Client: Which surface of the target, a Dabb family protein from Myxococcia, does this nanobody cover?

Target sequence: MIERVVLIKLKDEFATDEGRIKFREQTLSALKDLDPIQTLKVGIPADPASEESWDIVILLRFDSIADVDIYVPHPDHRRYVDEILMPQTECKKAWNFSLGD

Starting nanobody: QVQLQESGGGLVQAGGSLRLSCAASGRTDILNLMGWFRQAPGKEREFVAAVYLEDGITYYADSVKGRFTISRDNAKNTVFLQMNSLKPEDTAVYYCAGREETYYGTGSYMRMYWGKGTQVTVSS

A model of the two together, with the target as the first chain:
């Protein structure tokens, strides 16, 4: 079981309460039914101190690292990155973690 | 850091053509992708086209497929957007974008760089 964690810092013009909620909704809508994602959660900062660091977290669950390798180049994921993520994002960090079984 | 400079914008009649250029300077070796976005007045910035700099794989927004072609000149760190069969709805400020991506163990880092934009106006 793999958890892919993505942290996103939005461009200043989008780093507002409304902008974070809109980005979360766009991300959920774009990725919700994309195989091979098992679970998708998208978070926004829980308190004012958290707003100073990252604007969005995307948590993706996969059965294996091989499924991550299918997901990353997937046309629908690539469309999301090009049309939603890149124009609103200042920077992004991502990691894959093994959760075990 | 990376600087991006667009050129080639202007006024053109519907059905016409323009070629945009974007020159990258600075730490250009950190870029893995370059591309074009556009923003019309009162609209959000939208993706137009991108090219992976290492292998040359290209992507296009549906609205420009078959009319626009992205290409690159790796010797000069320059990308081009050939825009044919232009429509009034293509009127926008066109921005060059560069994507930095690095990997460290299982982690990755991505950052976007933007040019100042060049105006394209398509008259009907």
């Amino acid at each position: 079981m793999i958890e892919r964690v993505v942290l996103i810092k939005l461009k200043d013009e989008f780093a507002t309460d409304e902008g974070r909620i809109k980005f979360r909704e766009q991300t959920l809508s774009a990725l919700k039914d994309l195989d091979p994602i098992q679970t998708l959660k998208v978070g926004i900062p829980a308190d004012p101190a958290s707003e100073e660091s990252w604007d969005i977290v995307i948590l993706l669950r996969f059965d294996s690292i091989a499924d991550v390798d299918i997901y990353v180049p997937h046309p629908d994921h690539r469309r999301y990155v090009d049309e939603i993520l890149m124009p609103q994002t200042e920077c992004k960090k991502a990691w894959n973690f093994s959760l075990g079984d | 850091q990376v600087q991006l400079q667009e050129s080639g914008g202007g006024l053109v009649q519907a059905g016409g053509s323009l070629r945009l250029s974007c020159a990258a300077s600075g730490r250009t070796d950190i870029l893995n992708l370059m591309g074009w976005f556009r923003q019309a007045p009162g609209k959000e910035r939208e993706f137009v086209a991108a090219v992976y700099l290492e292998d040359g794989i290209t992507y296009y927004a549906d609205s420009v497929k078959g009319r626009f072609t992205i290409s690159r000149d790796n010797a000069k760190n320059t990308v081009f957007l050939q825009m044919n069969s232009l429509k009034p709805e293509d009127t926008a400020v066109y921005y060059c974008a560069g994507r930095e991506e690095t990997y460290y163990g299982t982690g990755s880092y991505m950052r976007m760089y933007w040019g100042k934009g060049t105006q394209v106006t398509v008259s009907s």

Consultant: Mainly the strand from E90 to W95 and a neighbouring patch around D82, M86 and P87. The binder's CDR3 loop pairs with the strand backbone to backbone, while its framework residues F37, F47 and W114 cover the patch. All structures and binding effects here are computed, not measured. Numbering is sequential along each chain, with no antibody scheme.

Client: With the starting nanobody as the baseline, what do the binder substitutions M110I and M112I do?

Consultant: The mutant ranks lower. These CDR3 methionines form backbone hydrogen bonds with target K92 and E90, and rest against T89, K92 and M86. With isoleucines, no reliable binding arrangement emerges. Branching near the backbone may fit less well than a long, flexible chain.

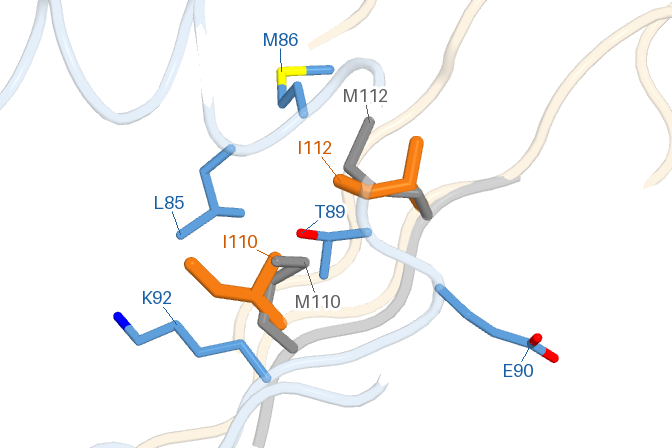
M110I and M112I near target M86, T89, E90 and K92, with old side chains gray, new ones orange and target residues blue. These views use one predicted model apiece and draw its polar contacts as dashes; a bond that most other predictions lack is treated as absent in the text.

Client: What about R99E and R111M in CDR3?

Consultant: They are predicted to diminish binding. Binder R99 only grazes target V81 and M86, but R111 forms a salt bridge with target E90, which methionine cannot do. That may be why the mutant's placement is uncertain, though the charge reversal at 99 could contribute.

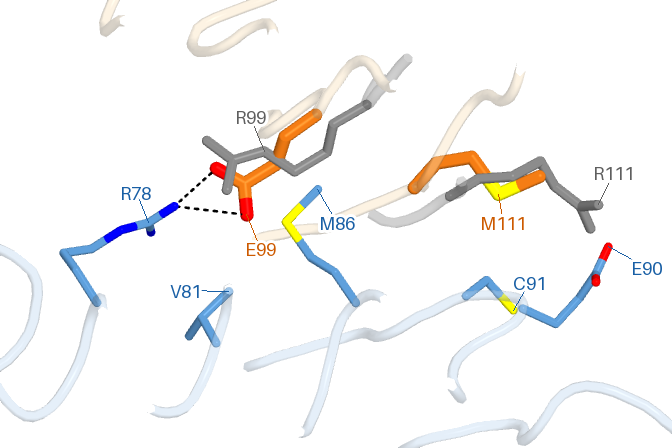
R99E and R111M with target V81, M86, E90 and C91.

Client: And Y59F in CDR2 with S108D in CDR3?

Consultant: A predicted loss. Binder Y59 brushes target R78 and D82, while S108 pairs with the backbone of target A94. The mutant has no dependable fit, perhaps because aspartate is poorly suited to strand pairing.

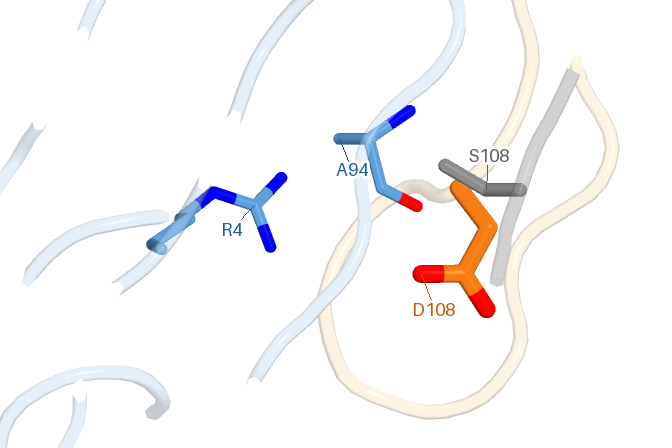
S108D beside target R4 and A94.

Client: How do G107S and Y109V fare in CDR3?

Consultant: This mutant is expected to be a stronger binder and becomes the baseline. Binder G107 hardly reaches target A94 and W95, whereas S107 lies against W95. V109 keeps the tyrosine's contact with target K93 but gives up C91. Elsewhere, binder E101 gains a salt bridge with target K92, and T106 gains a backbone hydrogen bond to target R4 and contact with V68. Serine is less flexible than glycine and valine favors strands, so together they may settle the loop.

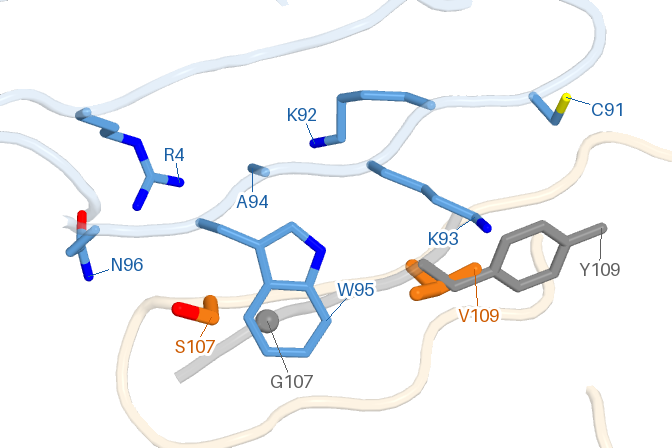
G107S and Y109V with target C91, K93, A94 and W95.

Client: What happens with D29S and N32D in CDR1?

Consultant: The mutant ranks about the same, so the baseline stays. Neither position holds a lasting contact with the target before or after, which may explain why moving the charge matters little.

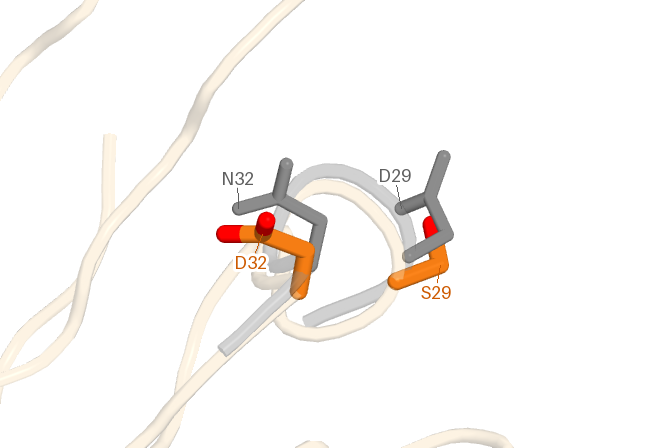
D29S and N32D, with no target residue close enough to draw.

Client: What about Y104W and S108F in CDR3?

Consultant: A large predicted loss. Binder Y104 leans on target W95 and S108 bonds with A94, but the mutant cannot be placed reliably. The bigger rings may crowd the loop against the strand.

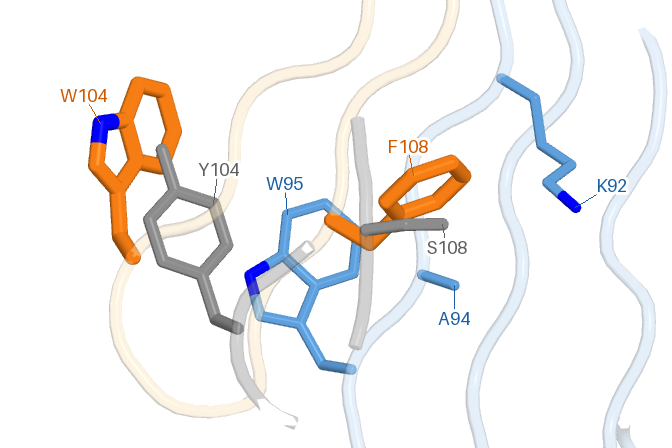
Y104W and S108F near target K92, A94 and W95.

Client: And V109I with M112K?

Consultant: That mutant ranks much lower. Binder V109 touches target K93 and M112 touches M86, and no clear arrangement survives the change. Lysine would put a charge on a nonpolar patch, although the larger isoleucine may also interfere.

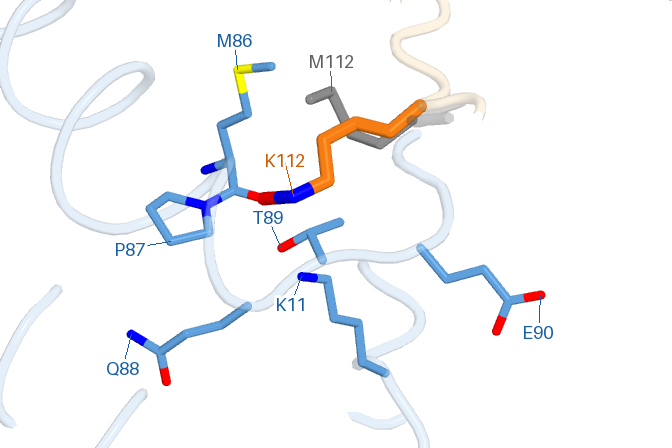
M112K with target K11, M86, P87 and E90.

Client: How about T106V and S107T in CDR3?

Consultant: They are predicted to diminish binding sharply. Binder T106 nestles against target V68, D69 and V72 and hydrogen-bonds to N96. Valine has a similar shape but no hydroxyl, while threonine at 107 adds a methyl beside target W95. Either could explain why the mutant finds no definite position.

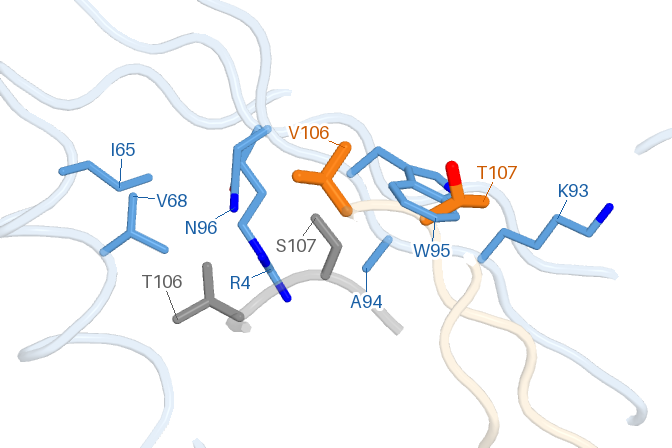
T106V and S107T laid onto the baseline pose, near target R4, V68, W95 and N96.

Client: What do S108A and V109I do?

Consultant: The mutant is expected to be a much weaker binder. The baseline residues meet target A94 and K93, while the new contacts are unresolved. Both replacements could still make backbone bonds, so the contacts do not explain such a large effect.

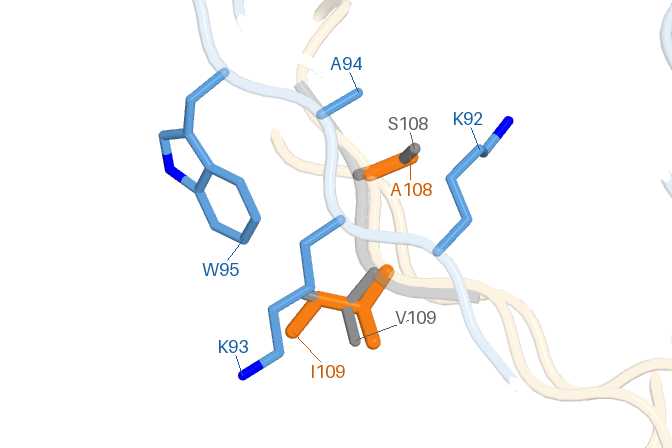
S108A and V109I along target K92, K93, A94 and W95.

Client: And Y59L with S108D?

Consultant: It ranks far lower, with no trustworthy placement. Binder Y59 has no persistent contact in this baseline, so suspicion falls on the aspartate opposite target A94, though that substitution is not isolated.

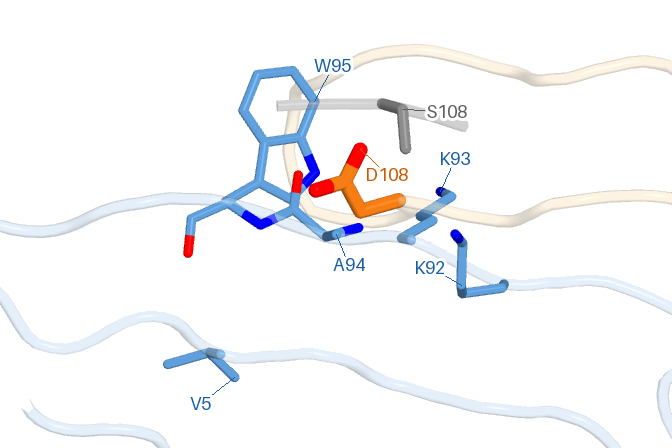
S108D overlaid on the baseline pose, with target K93, A94 and W95.

Client: What about Y104V and T106I?

Consultant: The predicted loss is large, and the binding geometry becomes unclear. Valine removes the ring that meets target W95, and isoleucine removes the hydroxyl near target N96. Nonpolar bulk alone may be a poor replacement for either.

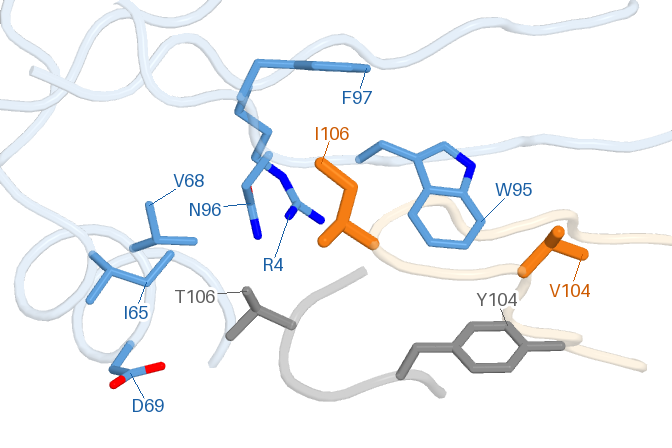
Y104V and T106I laid onto the baseline pose, near target V68, D69, W95 and N96.

Client: How does T106S with S108D compare?

Consultant: It ranks much lower and has no convincing fit. Serine at 106 keeps a hydroxyl but loses a methyl that may help it sit against target V68 and V72. S108D, opposite target A94, also appears in earlier predicted losses, so T106S cannot be judged alone.

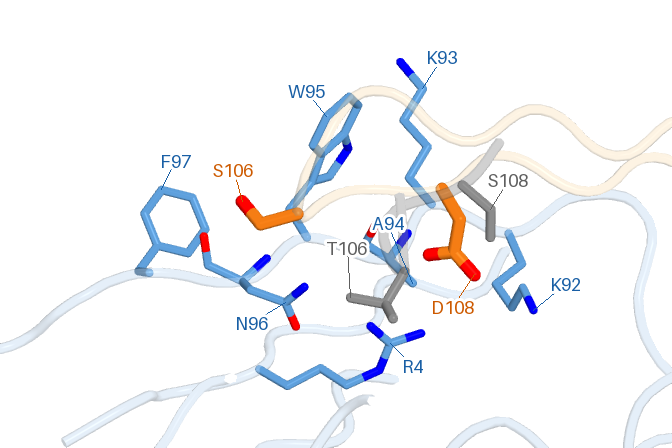
T106S and S108D overlaid on the baseline pose, with target R4, A94 and N96.

Client: And Y59E with S108Y?

Consultant: This is expected to be a far weaker binder, with uncertain contacts. Binder Y59 has no stable contact to lose, so a plausible cause is the bulky tyrosine at 108 disturbing the pairing with target A94.

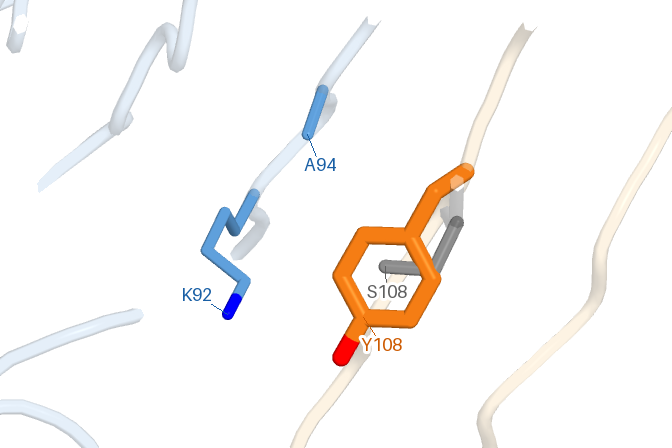
S108Y beside target K92 and A94.

Client: What comes of Y104D and T106R?

Consultant: They are predicted to diminish binding greatly, and no settled complex emerges. Aspartate gives up the aromatic contact with target W95. Arginine brings a long, positive side chain near target R4 and V68, where it may be repelled or cramped.

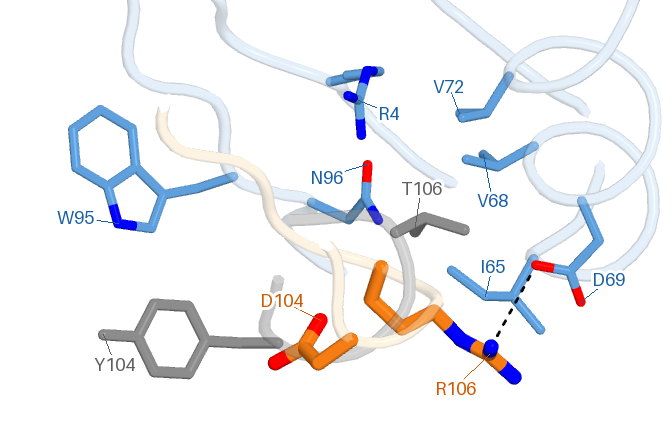
Y104D and T106R with target R4, V68, D69 and W95.

Client: What about V109Y and M110Q?

Consultant: A large predicted loss, without a reliable arrangement. Binder M110 lies against target L85, T89 and K92, a site that may suit polar glutamine poorly. Tyrosine at 109 fits against target K93 in the starting design, but restoring it could undo part of the earlier gain.

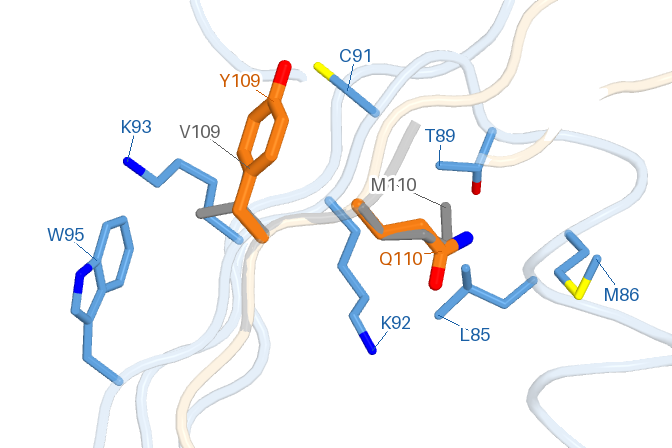
V109Y and M110Q near target L85, T89, K92 and K93.

Client: And S107L with S108K?

Consultant: The mutant ranks far lower. The binder's serines meet target W95 and A94, whereas their replacements cannot be located with confidence. Both add bulk, and the lysine may be unwelcome near target R4 and K92.

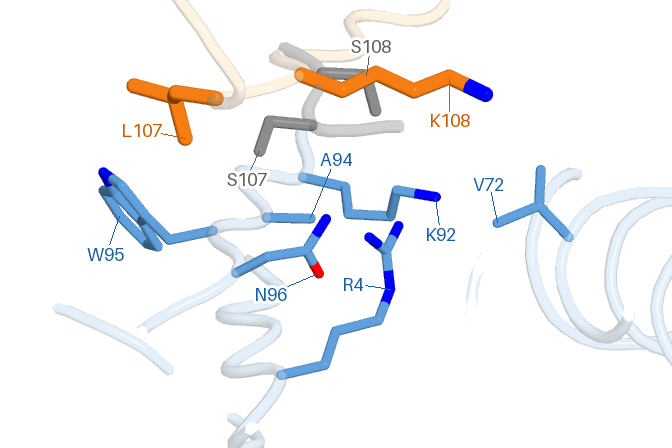
S107L and S108K with target R4, K92, A94 and W95.

Client: What if S107L comes with S108P?

Consultant: That is also expected to be a much weaker binder, with no clear placement. Proline lacks an amide hydrogen and constrains the backbone, which could break the pairing with target A94. Leucine beside target W95 may share the blame.

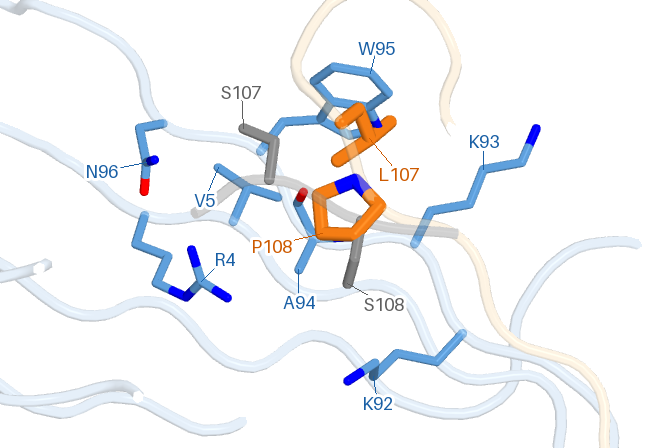
S107L and S108P laid onto the baseline pose, near target A94, W95 and N96.

Client: How do N32D in CDR1 and Y52W in CDR2 fare?

Consultant: They are predicted to boost binding greatly, and both join the baseline. Binder position 32 still has no lasting contact, and W52 only skims target R78, where Y52 has no regular partner. These contacts hardly explain the size of the gain. In this baseline, binder Y59 also hydrogen-bonds to target D82, so the effect may be indirect. N32D changes little alongside D29S, which hints at the tryptophan without isolating it.

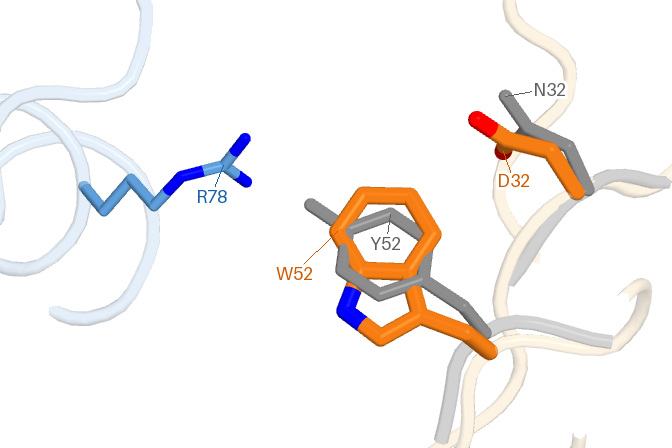
N32D and Y52W with target R78.

Client: What about Y59W and T106L?

Consultant: The mutant ranks lower. Binder W59 keeps the hydrogen bond and close contact with target D82. L106 keeps the backbone bond to target R4 and touches V68 and D69, but trades V72 for I65 and loses the hydrogen bond to N96. Binder L33 also loses contact with target M86. The missing threonine hydroxyl is a plausible cause, though W59 may contribute.

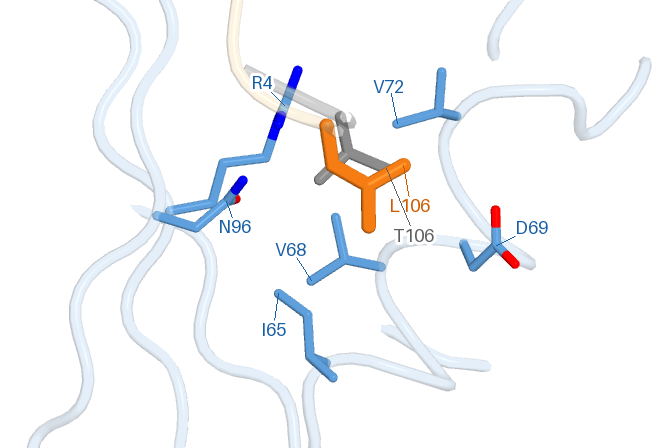
T106L with target R4, I65, V68, D69, V72 and N96.

Client: Which design is best overall?

Consultant: The one carrying N32D, Y52W, G107S and Y109V. It ranks far higher than the start, and its interface is predicted with confidence.

Final sequence: QVQLQESGGGLVQAGGSLRLSCAASGRTDILDLMGWFRQAPGKEREFVAAVWLEDGITYYADSVKGRFTISRDNAKNTVFLQMNSLKPEDTAVYYCAGREETYYGTSSVMRMYWGKGTQVTVSS

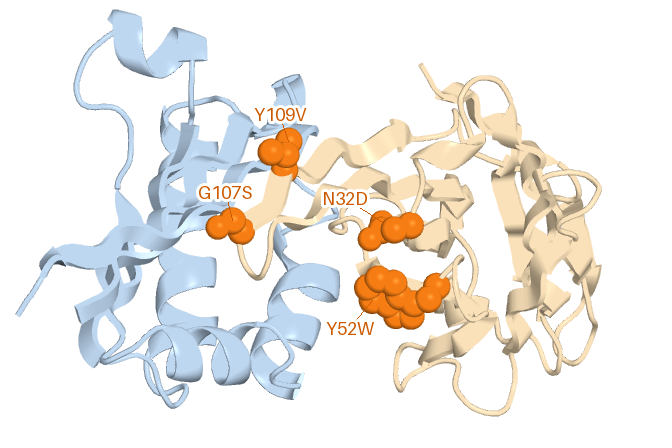
The whole final complex, with the target pale blue, the binder pale orange and side chains that differ from the start as orange spheres.

Client: So what does this target want from a binder?

Consultant: The predictions favor a CDR3 whose S108, M110 and M112 pair with the backbone of target A94, K92 and E90. Around that pairing, they favor a small, polar T106 between target V68 and N96, Y104 and S107 against W95, a compact V109 on K93, and flexible methionines near L85 and M86. Binder E101 and R111 supply opposite charges to target K92 and E90, as does framework E44 to K22. Aromatic binder residues F37, F47, Y59 and W114 cover the target's D82, M86 and P87 patch, and W52 with D32 is favored despite little direct contact.

The predictions discourage replacing binder S108, removing the hydroxyl at 106, enlarging S107 or V109, and putting polar or branched residues at 110 and 112. Because every mutant carries paired substitutions, each preference at a single position remains an inference.